Editing a nanobody against aspartate 1-decarboxylase

Our target is aspartate 1-decarboxylase: MLITVLKSKIHNARVTVCNVDYEGSLSLDEELIKQANLRPYEKVLVANVTNGERFETYIIPAPANSREVGLNGAAARSAVVGDRVIVMAFAMKEPDEEVDTTVLIMDEENNIKEVKKLKA

Our starting nanobody, numbered sequentially like the target, is: EVQVVESGGGLVQPGGSLRLSCAASGFTGSFRFLYMGWYRQAPGNQHERVAIINPGNLKNYPDSVKGRFTISRDNAKNTGYLQMNSLKSEDTAVYYCATTERNRHDGYNEYWGQGTQVTVSS

A model of the two together, with the target as the first chain:
């Protein structure tokens, strides 16, 4: 039996851009992708803390160290610039398997304030 | 066709200031969605990024220029800027503006200007 557990989380990121005219995706600073143990095109769940919206999308890289957290396409209708979001990725595992989970805690300017390493 | 043109370079004394401009045109999207960066290259060296600004106006700088250089943008004029204060002889280089437009695939298209010379000398 496989269970789904948290693999990666970017907590409290600030939306930097919303572009409804681009295909639906989440643009993430490439350094944040690496630090969060994510990959381009990986499926993520986005929870908007500011307005309560939740949606799924995939990630694409933005320039490294740009601090970008951008919402594109239909997802851009679920946020405005400045909103706080949580970006989560999940993995499937056997119950007794151990997964290393990475959590980034962001400050108000999308700097990494803290990196947590957890076991799932 | 995408065009990126720098201006504002020149000769300045140590401790002086310069403001570089980066005019961008020919993008299919809106200027407000571009990433803009400033890079410099002295002879014999690799490019060094000295500033980047994202569409949300968050900025990043390496330690070598932090506190002295400020990147900004004016979306109404399709123009980015680099304000350089407290200039040192070590800042002498060709400065390039680079703009980045996202694409539908694995990232972005990057466009570079021709460069503008900044010389800091007594």
């Amino acid at each position: 039996m496989l269970i789904t557990v948290l693999k990666s989380k970017i907590h409290n990121a600030r939306v930097t851009v919303c572009n409804v005219d681009y295909e639906g995706s989440l643009s993430l600073d490439e350094e944040l992708i690496k630090q969060a143990n994510l990959r381009p095109y990986e499926k993520v769940l986005v929870a908007n803390v500011t307005n309560g919206e939740r949606f799924e999308t995939y990630i694409i890289p933005a320039p490294a160290n740009s601090r970008e957290v951008g919402l594109n396409g239909a997802a851009a209708r679920s946020a405005v610039v400045g909103d706080r979001v949580i970006v989560m990725a999940f993995a499937m595992k056997e119950p007794d398997e151990e997964v290393d989970t990475t959590v980034l805690i962001m400050d108000e300017e999308n700097n990494i304030k803290e990196v947590k390493k957890l076991k799932a | 066709e995408v065009q990126v043109v720098e201006s504002g370079g020149g000769l300045v004394q140590p401790g002086g200031s310069l403001r570089l401009s980066c005019a961008a045109s020919g993008f299919t999207g809106s200027f407000r969605f571009l990433y803009m960066g400033w890079y410099r290259q002295a002879p014999g060296n690799q490019h060094e990024r000295v500033a980047i600004i994202n569409p949300g106006n968050l900025k990043n700088y390496p330690d070598s220029v932090k506190g002295r250089f400020t990147i900004s943008r004016d979306n109404a004029k399709n123009t980015g800027y680099l304000q350089m204060n407290s200039l040192k002889s070590e800042d002498t280089a060709v400065y390039y503006c680079a703009t980045t437009e996202r694409n539908r695939h694995d990232g972005y298209n990057e466009y570079w200007g021709q460069g503008t010379q900044v010389t800091v000398s007594s």

Every structure and binding effect here, however plausible, is computed rather than measured.

We begin with Y35F, N103T and H105D. The binder's Tyr35, in CDR1, rests against target Pro63, Ser66 and Glu68 and hydrogen-bonds to that glutamate, while Asn103 and His105 in CDR3 have no lasting partner. This mutant shows a large predicted gain in affinity. Phe35 keeps the packing without the hydrogen bond, Thr103 and Asp105 graze target Tyr22 and Glu23, and the binder's Arg102 backbone now bonds to Tyr22. The hydroxyl seems dispensable, though we cannot divide the credit. All three edits carry forward.

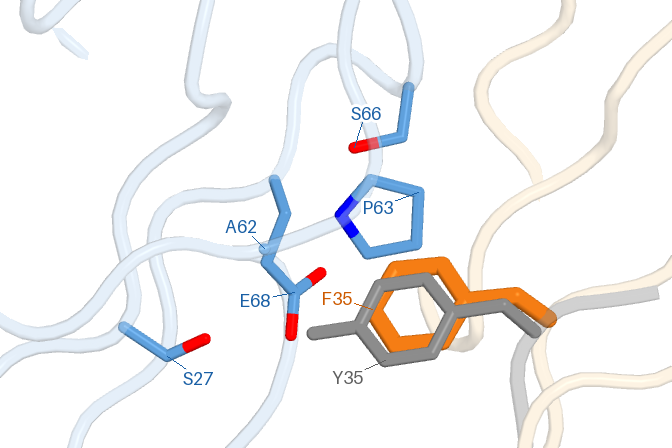
Y35F beside target Pro63, Ser66 and Glu68, with the old side chain gray, the new one orange and target residues blue. In every panel, a dashed line is a polar contact in that particular model; a bond that most other predictions lack is treated as absent in the text.

Next is F33D, at a CDR1 ring lying against target Val17 and Asn19. Predicted affinity worsens sharply against the best design so far. Aspartate finds no stable contact, and a charge probably sits poorly beside the nonpolar valine.

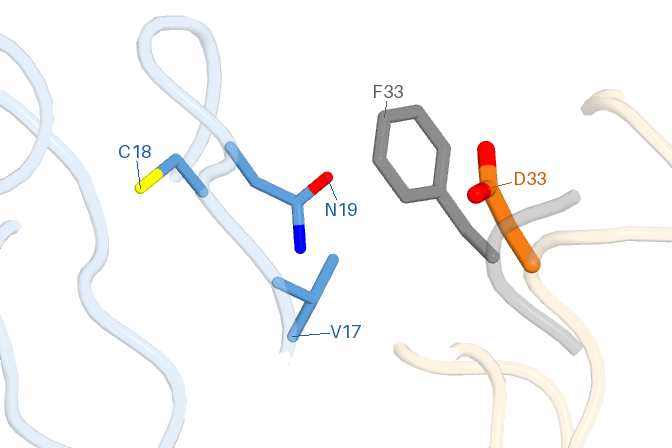
F33D near target Val17, Cys18 and Asn19.

Now take N54D with D106E. Asn54, in CDR2, hydrogen-bonds to the target backbone at Ser66 and Arg67. Asp106, in CDR3, bonds to target Tyr58 and touches target Ile60. Think of this pair as a large downgrade to modelled binding. Asp54 trades its backbone bonds for a salt bridge with target Arg14, and Glu106 comes close to target Glu23. Either the lost amide donor or the meeting of like charges could be responsible.

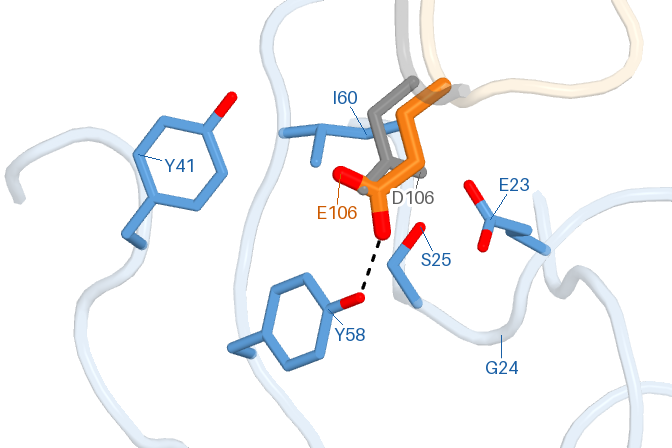
D106E among target Glu23, Tyr58 and Ile60.

Another mutant combines K59T, R102F and D106G. The backbone of Lys59, in CDR2, bonds to target Arg67. Arg102 lies along target Tyr22 and Ile60 and bonds to Ser25, while Asp106 holds target Tyr58. Predicted binding trails far behind the best design so far. No reliable pose emerges, so we have no contacts to explain the loss.

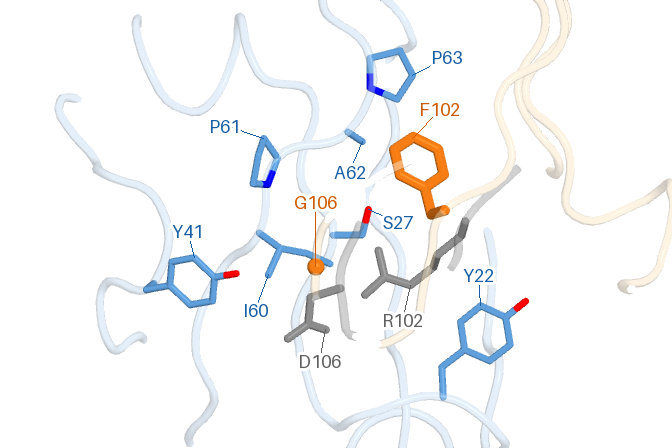
R102F and D106G laid onto the earlier design's pose, near target Tyr22, Ser27 and Ile60.

Consider L58I with D106G. The binder's Leu58, in CDR2, nestles among target Thr16, Arg67, Glu109 and Asn110, and Asp106 again starts on target Tyr58. The pair seems to diminish computed affinity. Ile58 lets go of Thr16, and Gly106 offers only a backbone bond to target Tyr22. Losing the aspartate's contacts is a plausible cause, but neither edit is isolated.

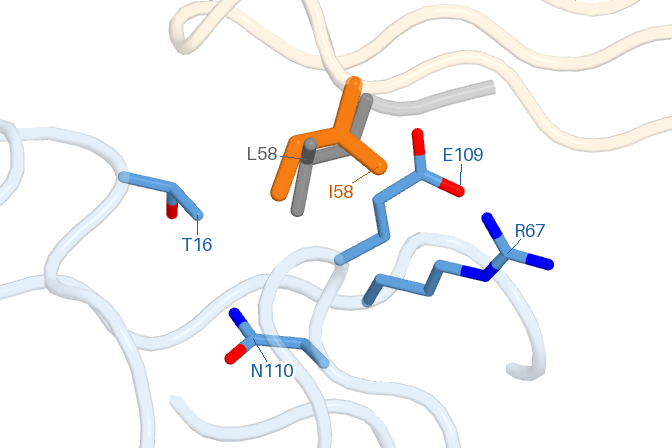
L58I among target Thr16, Arg67, Glu109 and Asn110.

We turn to F35V, R102T and R104K. Phe35 covers target Pro63, Ser66 and Glu68, Arg102 spans target Tyr22 and Ile60, and Arg104 brushes target Tyr22 and Glu23. This sequence is predicted to bind much more loosely, and its placement is uncertain. Both mutants lacking Arg102 behave this way, which suggests, without proving it, that the arginine anchors CDR3.

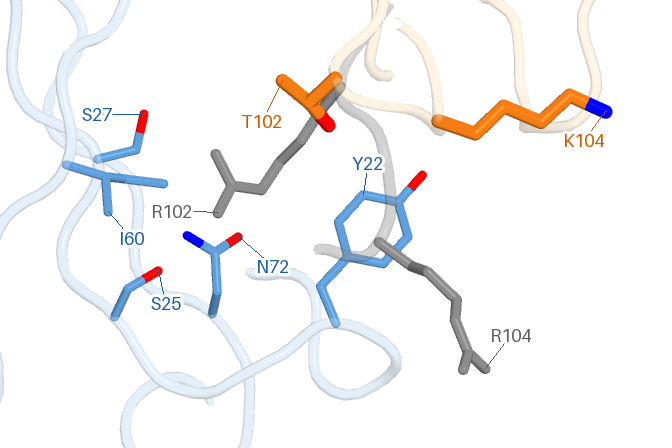
R102T and R104K laid onto the earlier design's pose, near target Tyr22, Ser25 and Ile60.

Now N57L joins L58I and D106G. Unlike the other two original residues, Asn57 in CDR2 has no regular contact with the target. The prediction is a loss in affinity. Leu57 finds no partner either, Ile58 keeps leucine's neighbors, and Gly106 again gives up target Tyr58. The added leucine apparently offers no rescue.

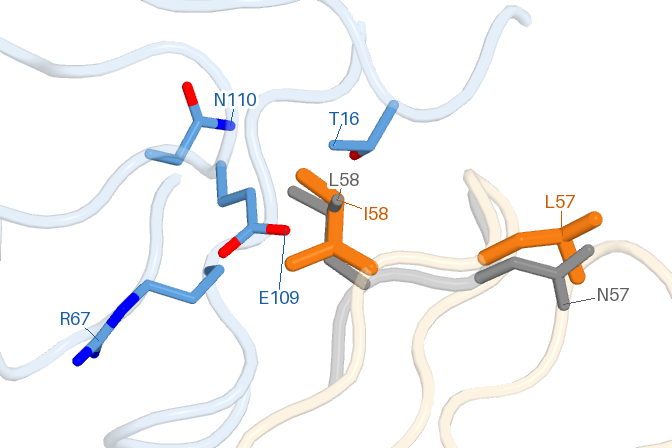
N57L and L58I near target Thr16, Arg67, Glu109 and Asn110.

Next come F35W and P55K, changing the ring on target Pro63 and a CDR2 proline that leans on target Val17. Modelled affinity falls steeply. Trp35 also reaches target Ala62, but the pose shifts, Lys55 only skims target Asn19, and the binder's Phe33 leaves Val17. Extra bulk, the missing proline or both may unseat the nanobody.

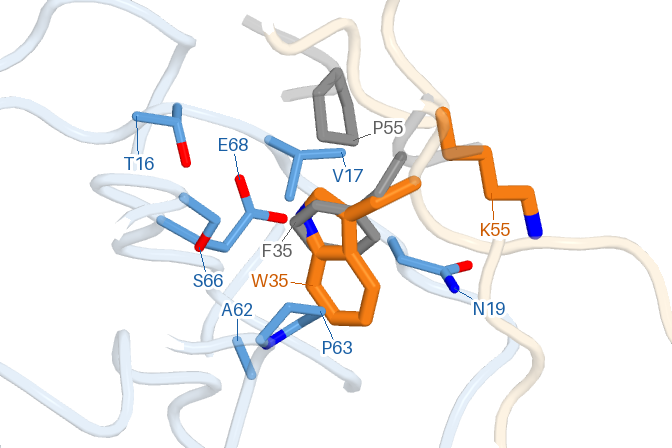
F35W and P55K with target Val17, Asn19, Ala62 and Pro63.

Here L58I and D106G come with F33N, which replaces the ring on target Val17 and Asn19. Count this as a large predicted downgrade. Asn33 hardly reaches Val17, Gly106 only grazes target Ile60, and Ile58 adds target Arg14, while the binder's Phe35 slips off Pro63 and Glu68. The loss exceeds that of the pair alone, so asparagine appears costly in this setting.

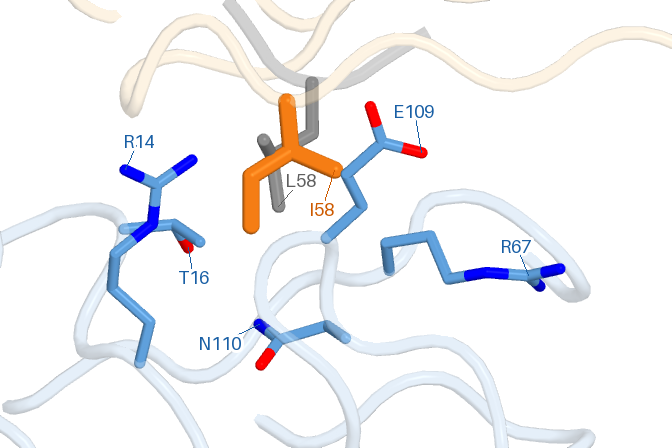
L58I with target Arg14, Thr16, Arg67, Glu109 and Asn110.

Now we try G29S and F35L, both in CDR1. Gly29 has no settled contact, and Phe35 sits on target Pro63, Ser66 and Glu68. Predicted binding surpasses that of the best design so far. Ser29 lightly touches target Tyr22, Leu35 retains Pro63 and Ser66, and the binder's Arg102 gains a bond to the backbone of target Pro61. A smaller hydrophobic side chain seems sufficient at 35, though either edit could supply the gain. We keep both.

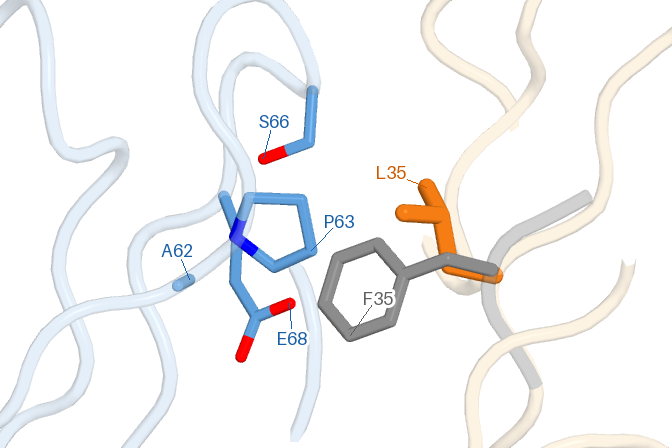
F35L beside target Ala62, Pro63, Ser66 and Glu68.

From there, L35F and D106G replace the leucine on target Pro63 and Ser66 and the aspartate on target Tyr58 and Ile60. Together they appear to lower computed affinity. Phe35 adds target Ala62 and Glu68, but Gly106 scarcely meets Ile60, and the binder's Arg102 loses a salt bridge to Glu68. The lost polar contacts may outweigh the added packing.

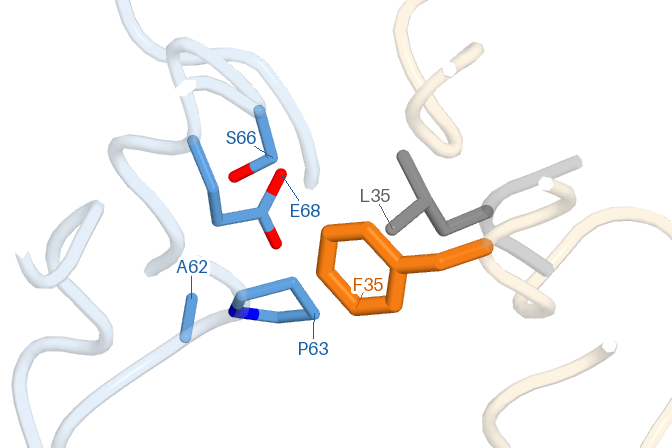
L35F beside target Ala62, Pro63, Ser66 and Glu68.

N60E changes a CDR2 asparagine that hydrogen-bonds to target Arg67 and the backbone of target Asn65. This mutant is expected to bind far more loosely. Glutamate beside arginine sounds attractive, yet Glu60 makes only glancing contact with both partners. It is probably too long, and it cannot donate a hydrogen bond as the amide can.

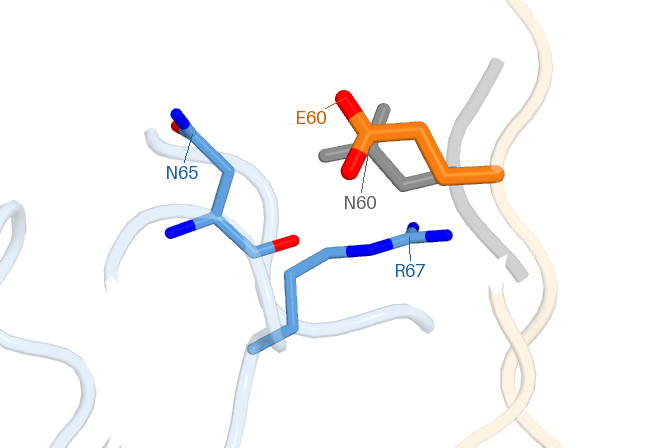
N60E near target Asn65 and Arg67.

Then we have I52Y and D106S. Ile52, in CDR2, touches target Ser66, and Asp106 engages target Tyr58 and Ile60. The result is a large loss in predicted affinity. Tyr52 still meets Ser66 and Ser106 still meets Ile60, but the Tyr58 bond disappears and packing loosens elsewhere. Serine may be too short, or tyrosine too bulky.

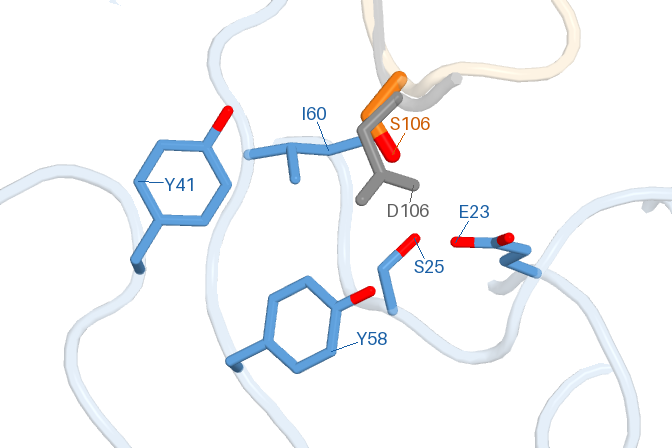
D106S near target Glu23, Tyr58 and Ile60.

Now take L58I alone, with the binder's leucine currently against target Arg14, Thr16, Glu109 and Asn110. Predicted affinity improves, and we keep the edit. Ile58 retains Glu109 and Asn110 and exchanges the others for target Arg67. Its branching may fit better, though the contacts don't clearly explain the gain. Its earlier losses all included D106G and came before the changes to Ser29 and Leu35.

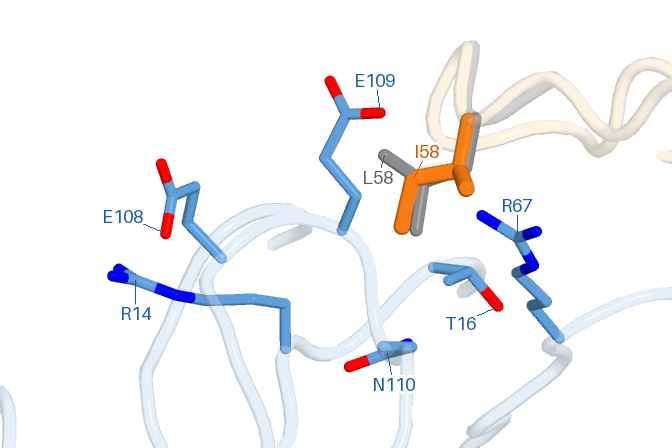
L58I among target Arg14, Thr16, Arg67, Glu109 and Asn110.

On that design, F33N removes the ring from target Val17 and Asn19. Think of it as roughly neutral for modelled binding. Asn33 still contacts Val17, so an uncharged replacement seems tolerable here. The best design so far keeps Phe33.

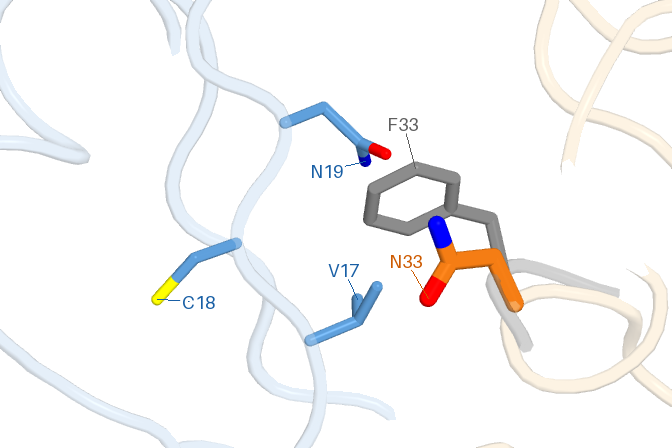
F33N near target Val17, Cys18 and Asn19.

Consider S29L, F33Y and E101Y. Ser29 now hydrogen-bonds to target Tyr22, which Glu101 of CDR3 just brushes, and Phe33 covers target Val17 and Asn19. Predicted binding falls short of the best design so far. Leu29 touches Tyr22 without bonding, Tyr33 keeps only Val17, and Tyr101 stays peripheral. The binder's Arg102 also loses its salt bridge, so missing polar contacts may explain the decline.

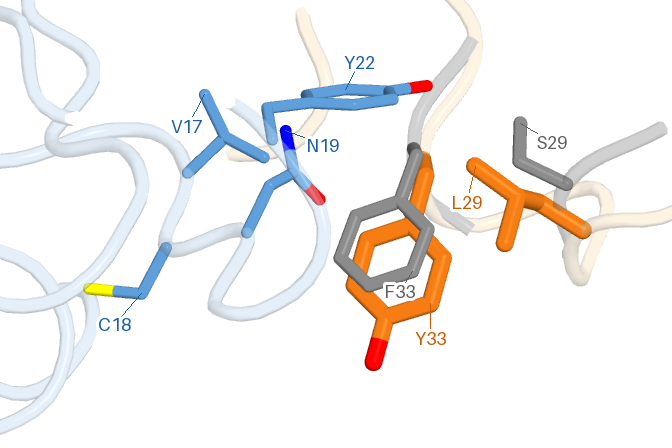
S29L and F33Y near target Val17, Asn19 and Tyr22.

The best design overall carries G29S, Y35L, L58I, N103T and H105D. Its interface is confidently modelled, and it is predicted to bind far better than the start: EVQVVESGGGLVQPGGSLRLSCAASGFTSSFRFLLMGWYRQAPGNQHERVAIINPGNIKNYPDSVKGRFTISRDNAKNTGYLQMNSLKSEDTAVYYCATTERTRDDGYNEYWGQGTQVTVSS

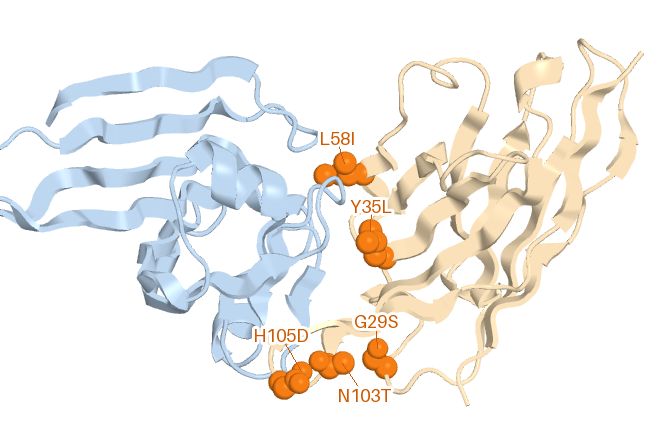
The final complex, with the target pale blue, the binder pale orange and side chains that differ from the start as orange spheres.

So what does this target want? In CDR1, the predictions favor a moderately sized hydrophobic residue at 35 against target Pro63 and Ser66, an uncharged residue at 33 beside target Val17, and perhaps serine at 29 to bond with target Tyr22. In CDR2, they favor isoleucine at 58 against target Arg67, Glu109 and Asn110, and asparagine at 60 to reach the target backbone.

On the weaker evidence of combined edits, they also favor keeping the binder's Asn54 and Pro55, its Arg102 stretched across target Tyr22, Ile60 and Glu68, and its Asp106 bonded to target Tyr58. They argue against aspartate at binder position 33 and glutamate at 60 and, less firmly, against an acid at 54, tryptophan at 35, and lengthening or trimming the side chain at 106.